Engineer: This site on the fungal ubiquitin-like protein pmt3/smt3 mixes methionines and alanines with charged and amide side chains, so a binder must cover greasy surface while satisfying polar groups.

The target is: MNDERSNASEEREEKKPVSTEHVNLKDGNEVFFKIKRGTALKKLMETYCERQGKNMAAVRFLVDGERIQPTQSPEDLDMEDGDTIEVMM

The starting antibody Fv is: VH: EVQLVESGGGLVQPGGSLRLSCAASGYTFGDYSIHWVRQAPGKGLEWVGYNDLFYGLINYNEKFKGRFTISSDKSKNTAYLQMNSLRAEDTAVYYCSRFDPDFGLDYWGQGTLVTVSS VL: DIQMTQSPSSLSASVGDRVTITCRASQAISNFLAWYQQKPGKAPKLLIYSASKLHTGVPSRFSGSGSGTDFTLTISSLQPEDFATYYCQESLQSQMTFGQGTKVEIK

Backbone model:
């Protein structure tokens, strides 16, 4: 997982690119996604469901036992690289 | 207690339009889907479509060819089924039901009758 | 779309009989299958979810089994109040298809 991100860190601080998170979706198997910390998780949820052939309306996504809102980002959830989102049927 | 109440059914001529409402109470409306299911006289259940309020998704049975539009108003805890270009074969009792990801269609309204007749 | 085919379309049985209704999916749907009961003039009522789990308040004489494509609803000892039409429905795909229904009549 690389550290390049496009939010451009108030651009001219001469810092490393904004971090990209590696997020694990776990439903009995692990599926890995790369997502920017500030990006809402809805697209990741949609992509996961499309790849798995699942009806998204029948699926819940949880972090630490709490259902996550599709508008929340990894930053909103205080997630770090390699953190896990649980997928419930 | 979870309750769903359909309204807006009635007699309408072919080619007409009708909007059905599904008023929900007793639960957090935005956490679930609302499904529309119809049943023609003497026939089985036919799934019409849903509005998932949590993800903001809408999906339709292809049979209705865009004649039906599903929507909702979270501030009123109400789902809607707009039916246009109605035909005699659209005569049915129309139900709304809550979809729970854990249980399926766990609560149903009483239904509202739509009759399409000259 | 996944097609759901129920068998039989109707049956008659006596109080106390064991009744079996089957539902077959045109594609594998794992355990994403529910059973509903509908009495005349009333809305459907959820009986079984996840193929085999009883919904709250459903009498234990009802049971569900199956996975993949073949599913069964069983009423171990039919009661007068079980006169109804029974529907299966898949919830795996975006098109949430019902079976055509099985009407159970008491002799």
């Amino acid at each position: 997982m690389n550290d390049e991100r496009s939010n451009a860190s108030e651009e001219r601080e001469e810092k490393k690119p904004v971090s990209t998170e590696h997020v694990n979706l776990k439903d009995g198997n692990e599926v890995f996604f790369k997502i920017k910390r500030g990006t809402a998780l809805k697209k990741l949820m949609e992509t996961y469901c499309e790849r798995q052939g699942k009806n998204m309306a029948a699926v819940r996504f949880l972090v630490d036992g709490e259902r996550i809102q599709p508008t929340q980002s990894p930053e909103d959830l205080d997630m770090e690289d390699g953190d896990t989102i649980e997928v419930m049927m | 207690e979870v309750q769903l109440v359909e309204s807006g059914g009635g007699l309408v001529q072919p080619g007409g339009s009708l909007r059905l409402s599904c008023a929900a109470s007793g639960y957090t409306f935005g956490d679930y889907s609302i499904h529309w299911v119809r049943q023609a006289p003497g026939k089985g259940l036919e799934w019409v479509g849903y509005n998932d309020l949590f993800y903001g998704l809408i999906n339709y049975n292809e049979k209705f060819k865009g004649r039906f539009t599903i929507s909702s108003d979270k501030s009123k805890n109400t789902a809607y089924l707009q039916m246009n270009s109605l035909r005699a074969e659209d005569t049915a009792v129309y139900y709304c039901s809550r979809f729970d990801p854990d249980f399926g269609l766990d609560y149903w309204g009483q239904g509202t009758l739509v009759t399409v007749s000259s | 779309d996944i097609q759901m085919t129920q068998s039989p379309s109707s049956l008659s049985a006596s109080v106390g009989d064991r009744v079996t209704i089957t539902c077959r999916a045109s594609q594998a749907i794992s355990n994403f299958l529910a059973w509903y009961q509908q009495k005349p003039g009333k809305a459907p009522k959820l009986l079984i979810y996840s193929a085999s789990k009883l919904h709250t308040g459903v009498p234990s004489r009802f049971s569900g089994s199956g996975s993949g494509t073949d599913f069964t609803l069983t009423i171990s000892s039919l009661q007068p109040e079980d006169f109804a039409t029974y529907y299966c429905q898949e919830s795996l795909q975006s098109q949430m298809t019902f079976g055509q229904g099985t009407k159970v009549e008491i002799k």

Analyst: All structures and outcomes here come from comparing computed predictions, with nothing measured. H: and L: mark the binder's heavy and light chains, target residues have no prefix, and numbering is sequential along each chain.

Engineer: H:Phe54 lies against Arg67, Gln69 and Pro70, H:Phe99 meets Ala58, and L:Ser94 grazes Asn55. Is complex formation favoured or disfavoured by H:Phe54Leu/H:Phe99Arg/L:Ser94Val?

Analyst: Disfavoured, in the prediction. No reliable pose emerges. Losing two aromatic rings may cost packing, but no single mutation can be blamed.

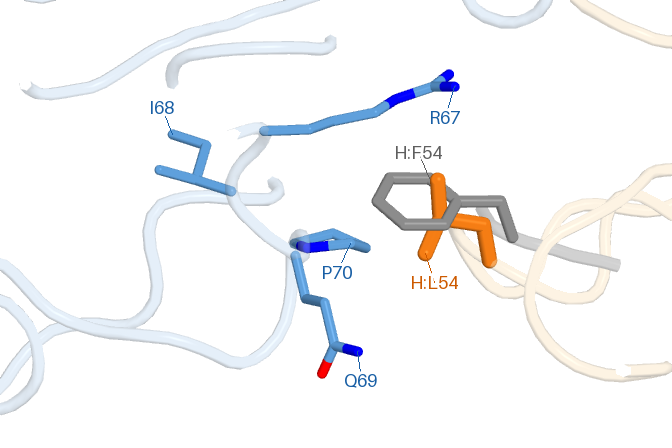
H:Phe54Leu beside Arg67, Ile68, Gln69 and Pro70, with the old side chain gray, the new one orange and target residues blue. In every panel, a dashed line is a polar contact in that particular model; the text follows the consensus of the predictions, so the two can differ.

Engineer: H:Leu57 rests on Met56. Would H:Phe54Met/H:Leu57Ile be expected to raise or lower binding?

Analyst: Lower it, most likely. The placement becomes uncertain. Flexible methionine may substitute poorly for a flat ring, though isoleucine could also contribute.

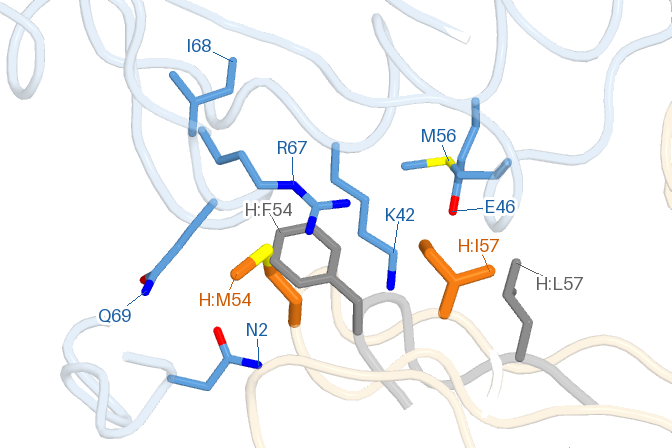
H:Phe54Met/H:Leu57Ile with Lys42, Glu46, Met56, Arg67 and Gln69.

Engineer: H:Asp52 touches Ala57. Will H:Asp52Asn/H:Phe54Leu/H:Phe99Trp let the binder engage more strongly?

Analyst: No, less strongly, as modelled. There is no dependable pose to explain why, though every design so far removes H:Phe54.

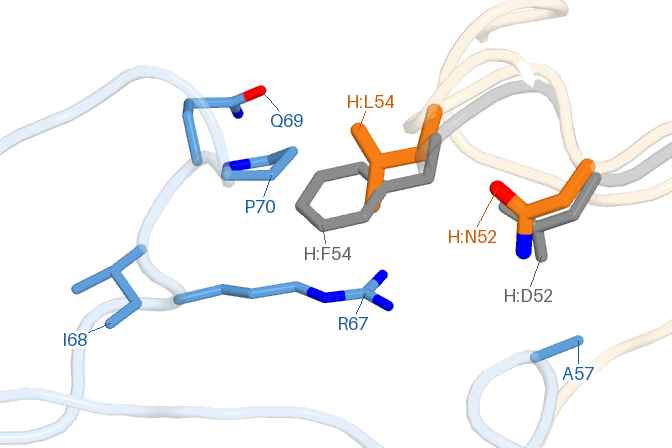
H:Phe54Leu/H:Asp52Asn overlaid on the earlier pose, near Ala57, Arg67, Gln69 and Pro70.

Engineer: H:Asp102 forms a salt bridge with Arg60, L:Phe32 contacts Met89, and L:Met96 brushes Asn55. Does H:Asp102Ser/L:Phe32Tyr/L:Met96Asn favour or disfavour the complex?

Analyst: Neither; predicted formation is about the same. Serine hydrogen-bonds to Arg60, tyrosine keeps Met89, and asparagine still brushes Asn55, so the replacements seem adequate. The starting design remains the current lead.

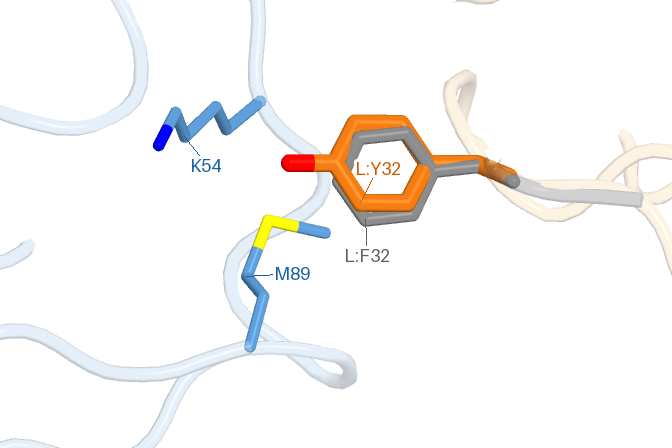
L:Phe32Tyr beside Lys54 and Met89.

Engineer: Returning to the contacts with Ala57, Ala58 and Asn55, should H:Asp52Glu/H:Phe99Tyr/L:Ser94Asp raise or lower binding?

Analyst: Lower it, by prediction, leaving the pose unresolved. Larger polar groups might crowd the two alanines.

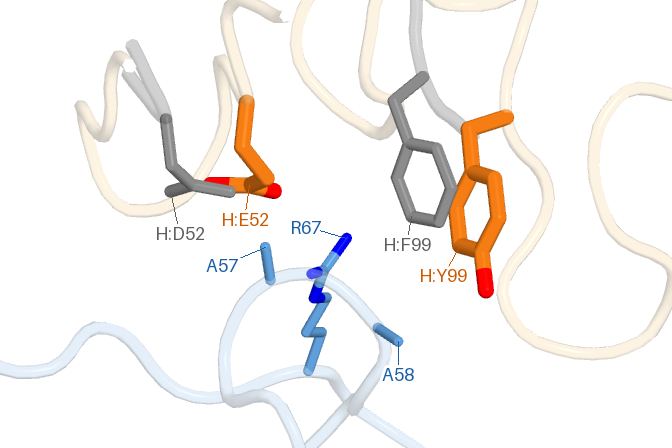
H:Phe99Tyr/H:Asp52Glu with Ala57, Ala58 and Arg67.

Engineer: The backbone of L:Gln93 hydrogen-bonds to Asn55. Will L:Gln93Asn strengthen engagement?

Analyst: No, it is predicted to weaken it, with no trustworthy pose. A backbone bond doesn't explain that, although side-chain length may matter to this loop.

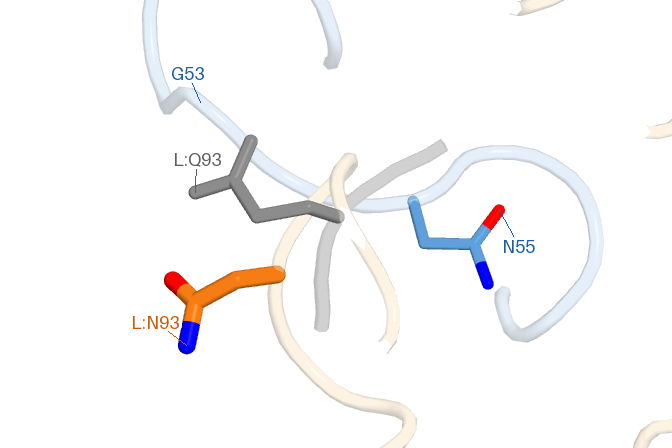
L:Gln93Asn near Gly53 and Asn55.

Engineer: H:Tyr55 nestles among Met45, Met56, Ala57, Phe61 and Pro70. It hydrogen-bonds to the Val59 backbone, and through its own backbone to Lys42. Is the complex favoured by H:Asp52Tyr/H:Tyr55Met/H:Asp102Val?

Analyst: Disfavoured, as computed, and the placement is unreliable. Losing the ring, its hydroxyl and the Arg60 salt bridge could each hurt, as could added bulk beside Ala57.

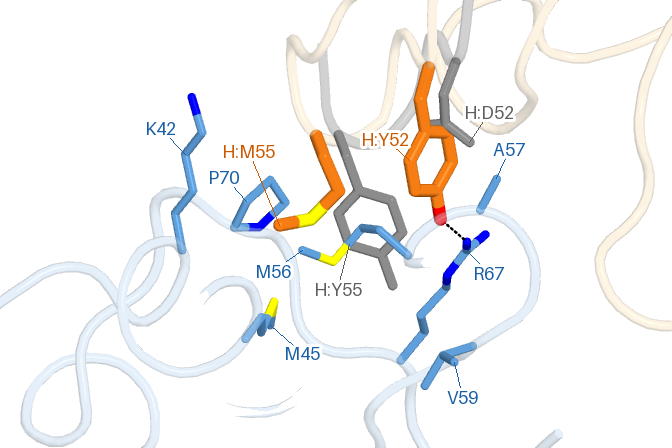
H:Tyr55Met/H:Asp52Tyr among Lys42, Met45, Met56, Ala57, Val59 and Pro70.

Engineer: L:Ser94 only skims Asn55. Would L:Ser94Asn be expected to raise or lower binding?

Analyst: Neither; expected binding hardly changes. Asparagine skims Asn55 and Met56, and L:Leu92 gains contact with Lys54, probably all too peripheral to matter. The current lead stays.

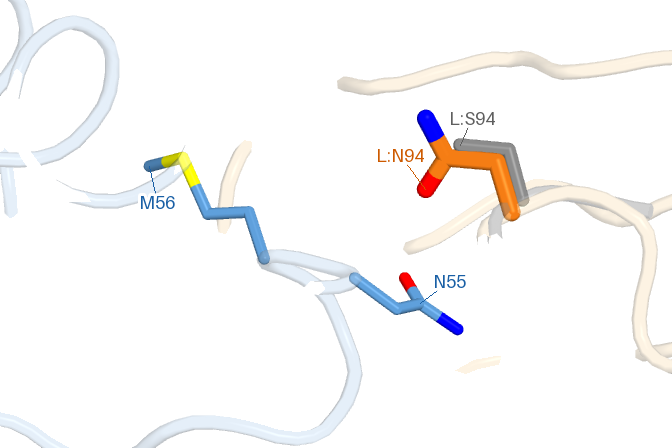
L:Ser94Asn beside Asn55 and Met56.

Engineer: Will H:Asp52Ser/L:Phe32Met/L:Ser94Asn, at the positions facing Ala57, Met89 and Asn55, let the binder engage more strongly?

Analyst: Yes, more strongly in the prediction, and this becomes the current lead. Serine only grazes Ala57, methionine keeps Met89, and asparagine skims Asn55 and Met56. Since L:Ser94Asn alone is neutral, the gain may come from removing a charge beside Ala57, from more pliable packing on Met89, or from the combination.

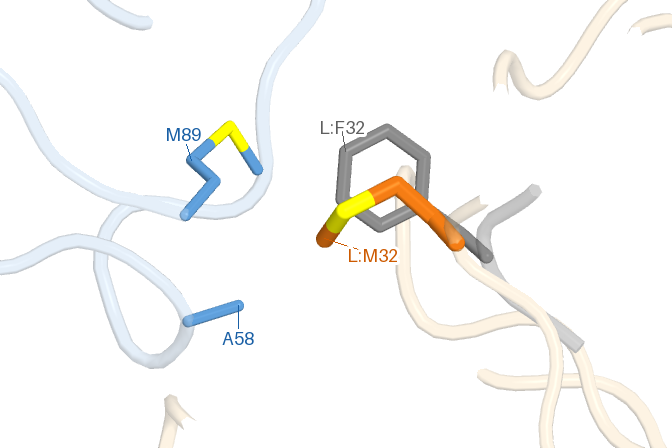
L:Phe32Met with Ala58 and Met89.

Engineer: L:Leu92 shares a backbone-to-backbone hydrogen bond with Asn55. Is complex formation favoured or disfavoured by L:Leu92Gln?

Analyst: Favoured, as modelled, so it joins the current lead. The bond persists, and the contacts don't explain the gain. Perhaps an amide suits this polar loop better than leucine.

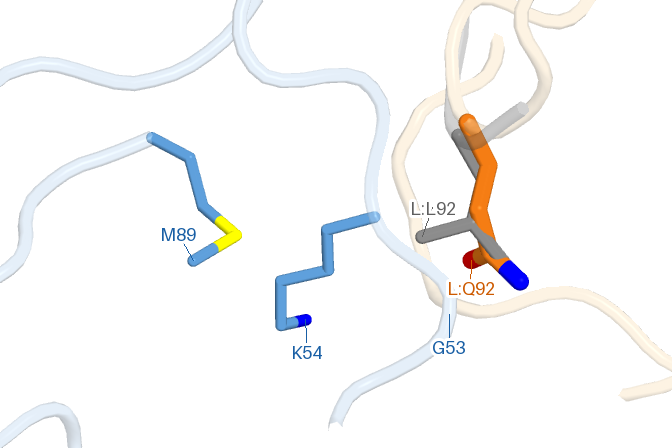
L:Leu92Gln near Gly53, Lys54 and Met89.

Engineer: H:Tyr50 hydrogen-bonds to Asn55 and leans on Ala57, while H:Tyr55 and L:Gln93 retain their hydrogen bonds. Would H:Tyr50Thr/H:Tyr55Arg/L:Gln93Gly raise or lower binding?

Analyst: Lower it greatly, by prediction, with no credible pose. Plausible causes include losing both rings, placing charge in a hydrophobic patch and loosening a loop with glycine.

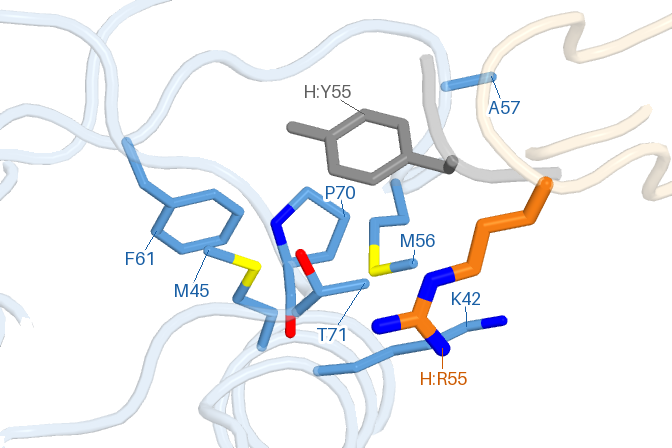
H:Tyr55Arg overlaid on the earlier pose, among Met45, Met56, Phe61 and Pro70.

Engineer: H:Phe54 still covers Arg67, Gln69 and Pro70. Will H:Phe54Ile alone strengthen engagement?

Analyst: No, modelled engagement is far weaker and the pose uncertain. This isolates the position: being hydrophobic is apparently insufficient, and phenylalanine's shape probably matters.

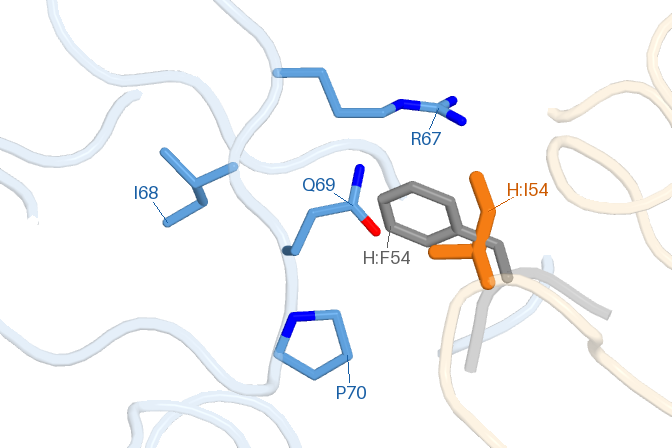
H:Phe54Ile beside Arg67, Ile68, Gln69 and Pro70.

Engineer: L:Ser91 lightly touches Asn55 and Ala58. Does H:Phe54Trp/L:Ser91Asp favour or disfavour the complex?

Analyst: It is heavily disfavoured in the prediction. Tryptophan contacts Arg67, Ile68 and Gln69 and bonds to the Ile68 backbone, but leaves Pro70. Aspartate keeps serine's light contacts. H:Asp100 gains a salt bridge to Arg60, while H:Tyr55 loses Phe61 and L:Met32 loses Met89. The new polar bonds seemingly cannot repay the lost packing, though either mutation could be responsible.

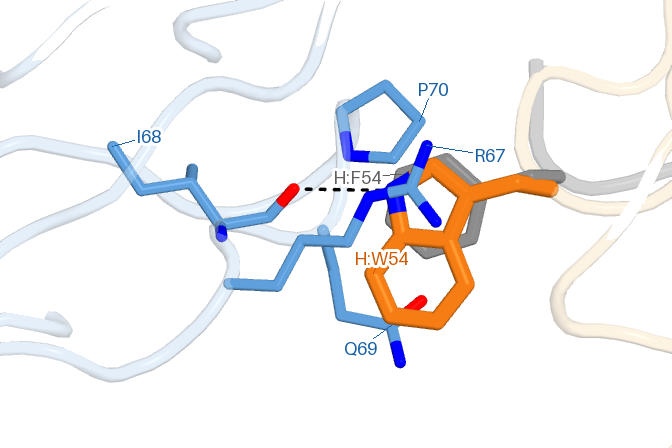
H:Phe54Trp with Arg67, Ile68, Gln69 and Pro70.

Engineer: Would H:Tyr50Thr by itself, opposite Asn55 and Ala57, be expected to raise or lower binding?

Analyst: Lower it sharply, most likely. No convincing pose remains. Threonine has a hydroxyl too, but probably cannot reach Asn55 or cover Ala57.

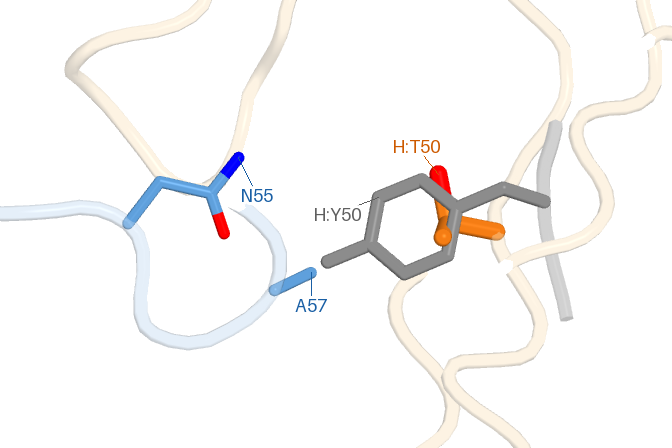
H:Tyr50Thr near Asn55 and Ala57.

Engineer: H:Gly56 and H:Asp100 have no steady target contact, and H:Leu57 rests on Met56. Will H:Gly56Asp/H:Leu57Val/H:Asp100Asn let the binder engage more strongly?

Analyst: Yes, as computed, and all three enter the current lead. The aspartate's backbone bonds to Lys42, valine meets Glu46 and Met56, and asparagine brushes Arg60. H:Tyr55 trades Ala57 for Met45, H:Phe99 picks up Ala57, and L:Ser91 replaces L:Gln93 in a backbone bond to Asn55. H:Asp31 loses its backbone bond to Arg67. This suggests the interface resettles, with no one mutation earning the credit.

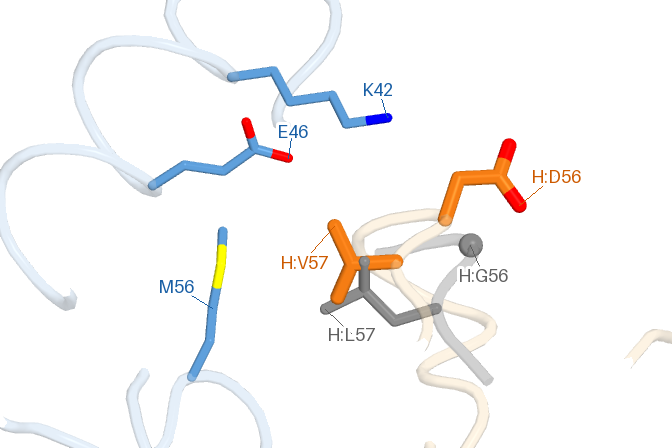
H:Leu57Val/H:Gly56Asp with Lys42, Glu46 and Met56.

Engineer: L:Gln93 now bonds to the Gly53 backbone, and L:Ser30 has no steady partner. Is complex formation favoured or disfavoured by L:Ser30Gly/L:Gln93Arg?

Analyst: Favoured, by prediction, and both carry forward. Arginine keeps the Gly53 bond, while H:Pro101 loses contact with Arg60, so the contacts leave the gain unexplained. A preference for length at L:93 would fit the asparagine and glycine designs, but L:Ser30Gly may contribute.

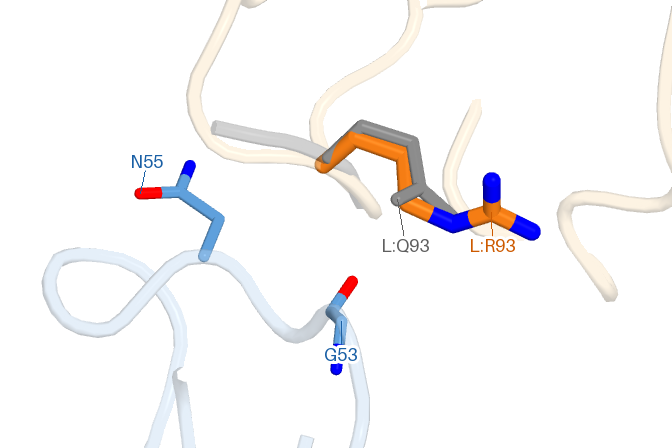
L:Gln93Arg beside Gly53 and Asn55.

Engineer: H:Asp31 just grazes Arg67. Would H:Asp31Asn raise or lower binding?

Analyst: Neither; predicted binding is about unchanged, and the mutation is not kept. Asparagine still grazes Arg67, H:Pro101 regains Arg60, and L:Asn94 bonds to the Met56 backbone. Charge seems unimportant at this edge.

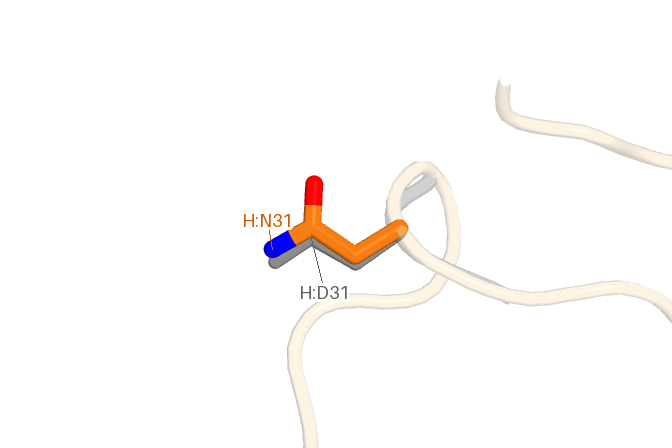
H:Asp31Asn, with no target residue close enough to draw.

Engineer: Which design is best overall?

Analyst: The one carrying H:Asp52Ser/H:Gly56Asp/H:Leu57Val/H:Asp100Asn and L:Ser30Gly/L:Phe32Met/L:Leu92Gln/L:Gln93Arg/L:Ser94Asn. It is predicted to bind far better than the start, with a confidently modelled interface.

Its sequence is: VH: EVQLVESGGGLVQPGGSLRLSCAASGYTFGDYSIHWVRQAPGKGLEWVGYNSLFYDVINYNEKFKGRFTISSDKSKNTAYLQMNSLRAEDTAVYYCSRFNPDFGLDYWGQGTLVTVSS VL: DIQMTQSPSSLSASVGDRVTITCRASQAIGNMLAWYQQKPGKAPKLLIYSASKLHTGVPSRFSGSGSGTDFTLTISSLQPEDFATYYCQESQRNQMTFGQGTKVEIK

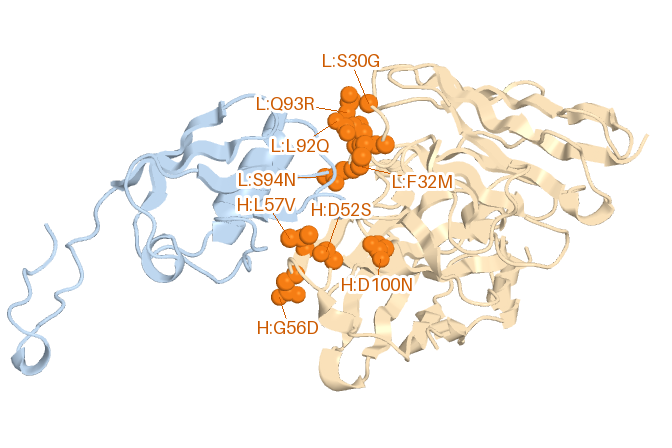
The whole final complex, with the target pale blue, the binder pale orange and side chains that differ from the start as orange spheres.

Engineer: What does this target want from a binder?

Analyst: The predictions favour an aromatic core: H:Tyr50 at Asn55 and Ala57, H:Phe54 across Arg67, Gln69 and Pro70, H:Tyr55 among Met45, Met56 and Phe61, and H:Phe99 over the alanines. Single mutations support the first two, while the others change only in combinations.

Around that core, they favour a polar partner for Arg60 at H:102, backbone bonds to Asn55 from L:91 and L:92, and glutamine over leucine at L:92. More tentatively, they favour small serine at H:52, aspartate and valine at H:56 and H:57, methionine at L:32 against Met89, and a long polar side chain at L:93. They argue against replacing the core rings, even with similar residues, shortening L:93, or trading packing for extra polar bonds.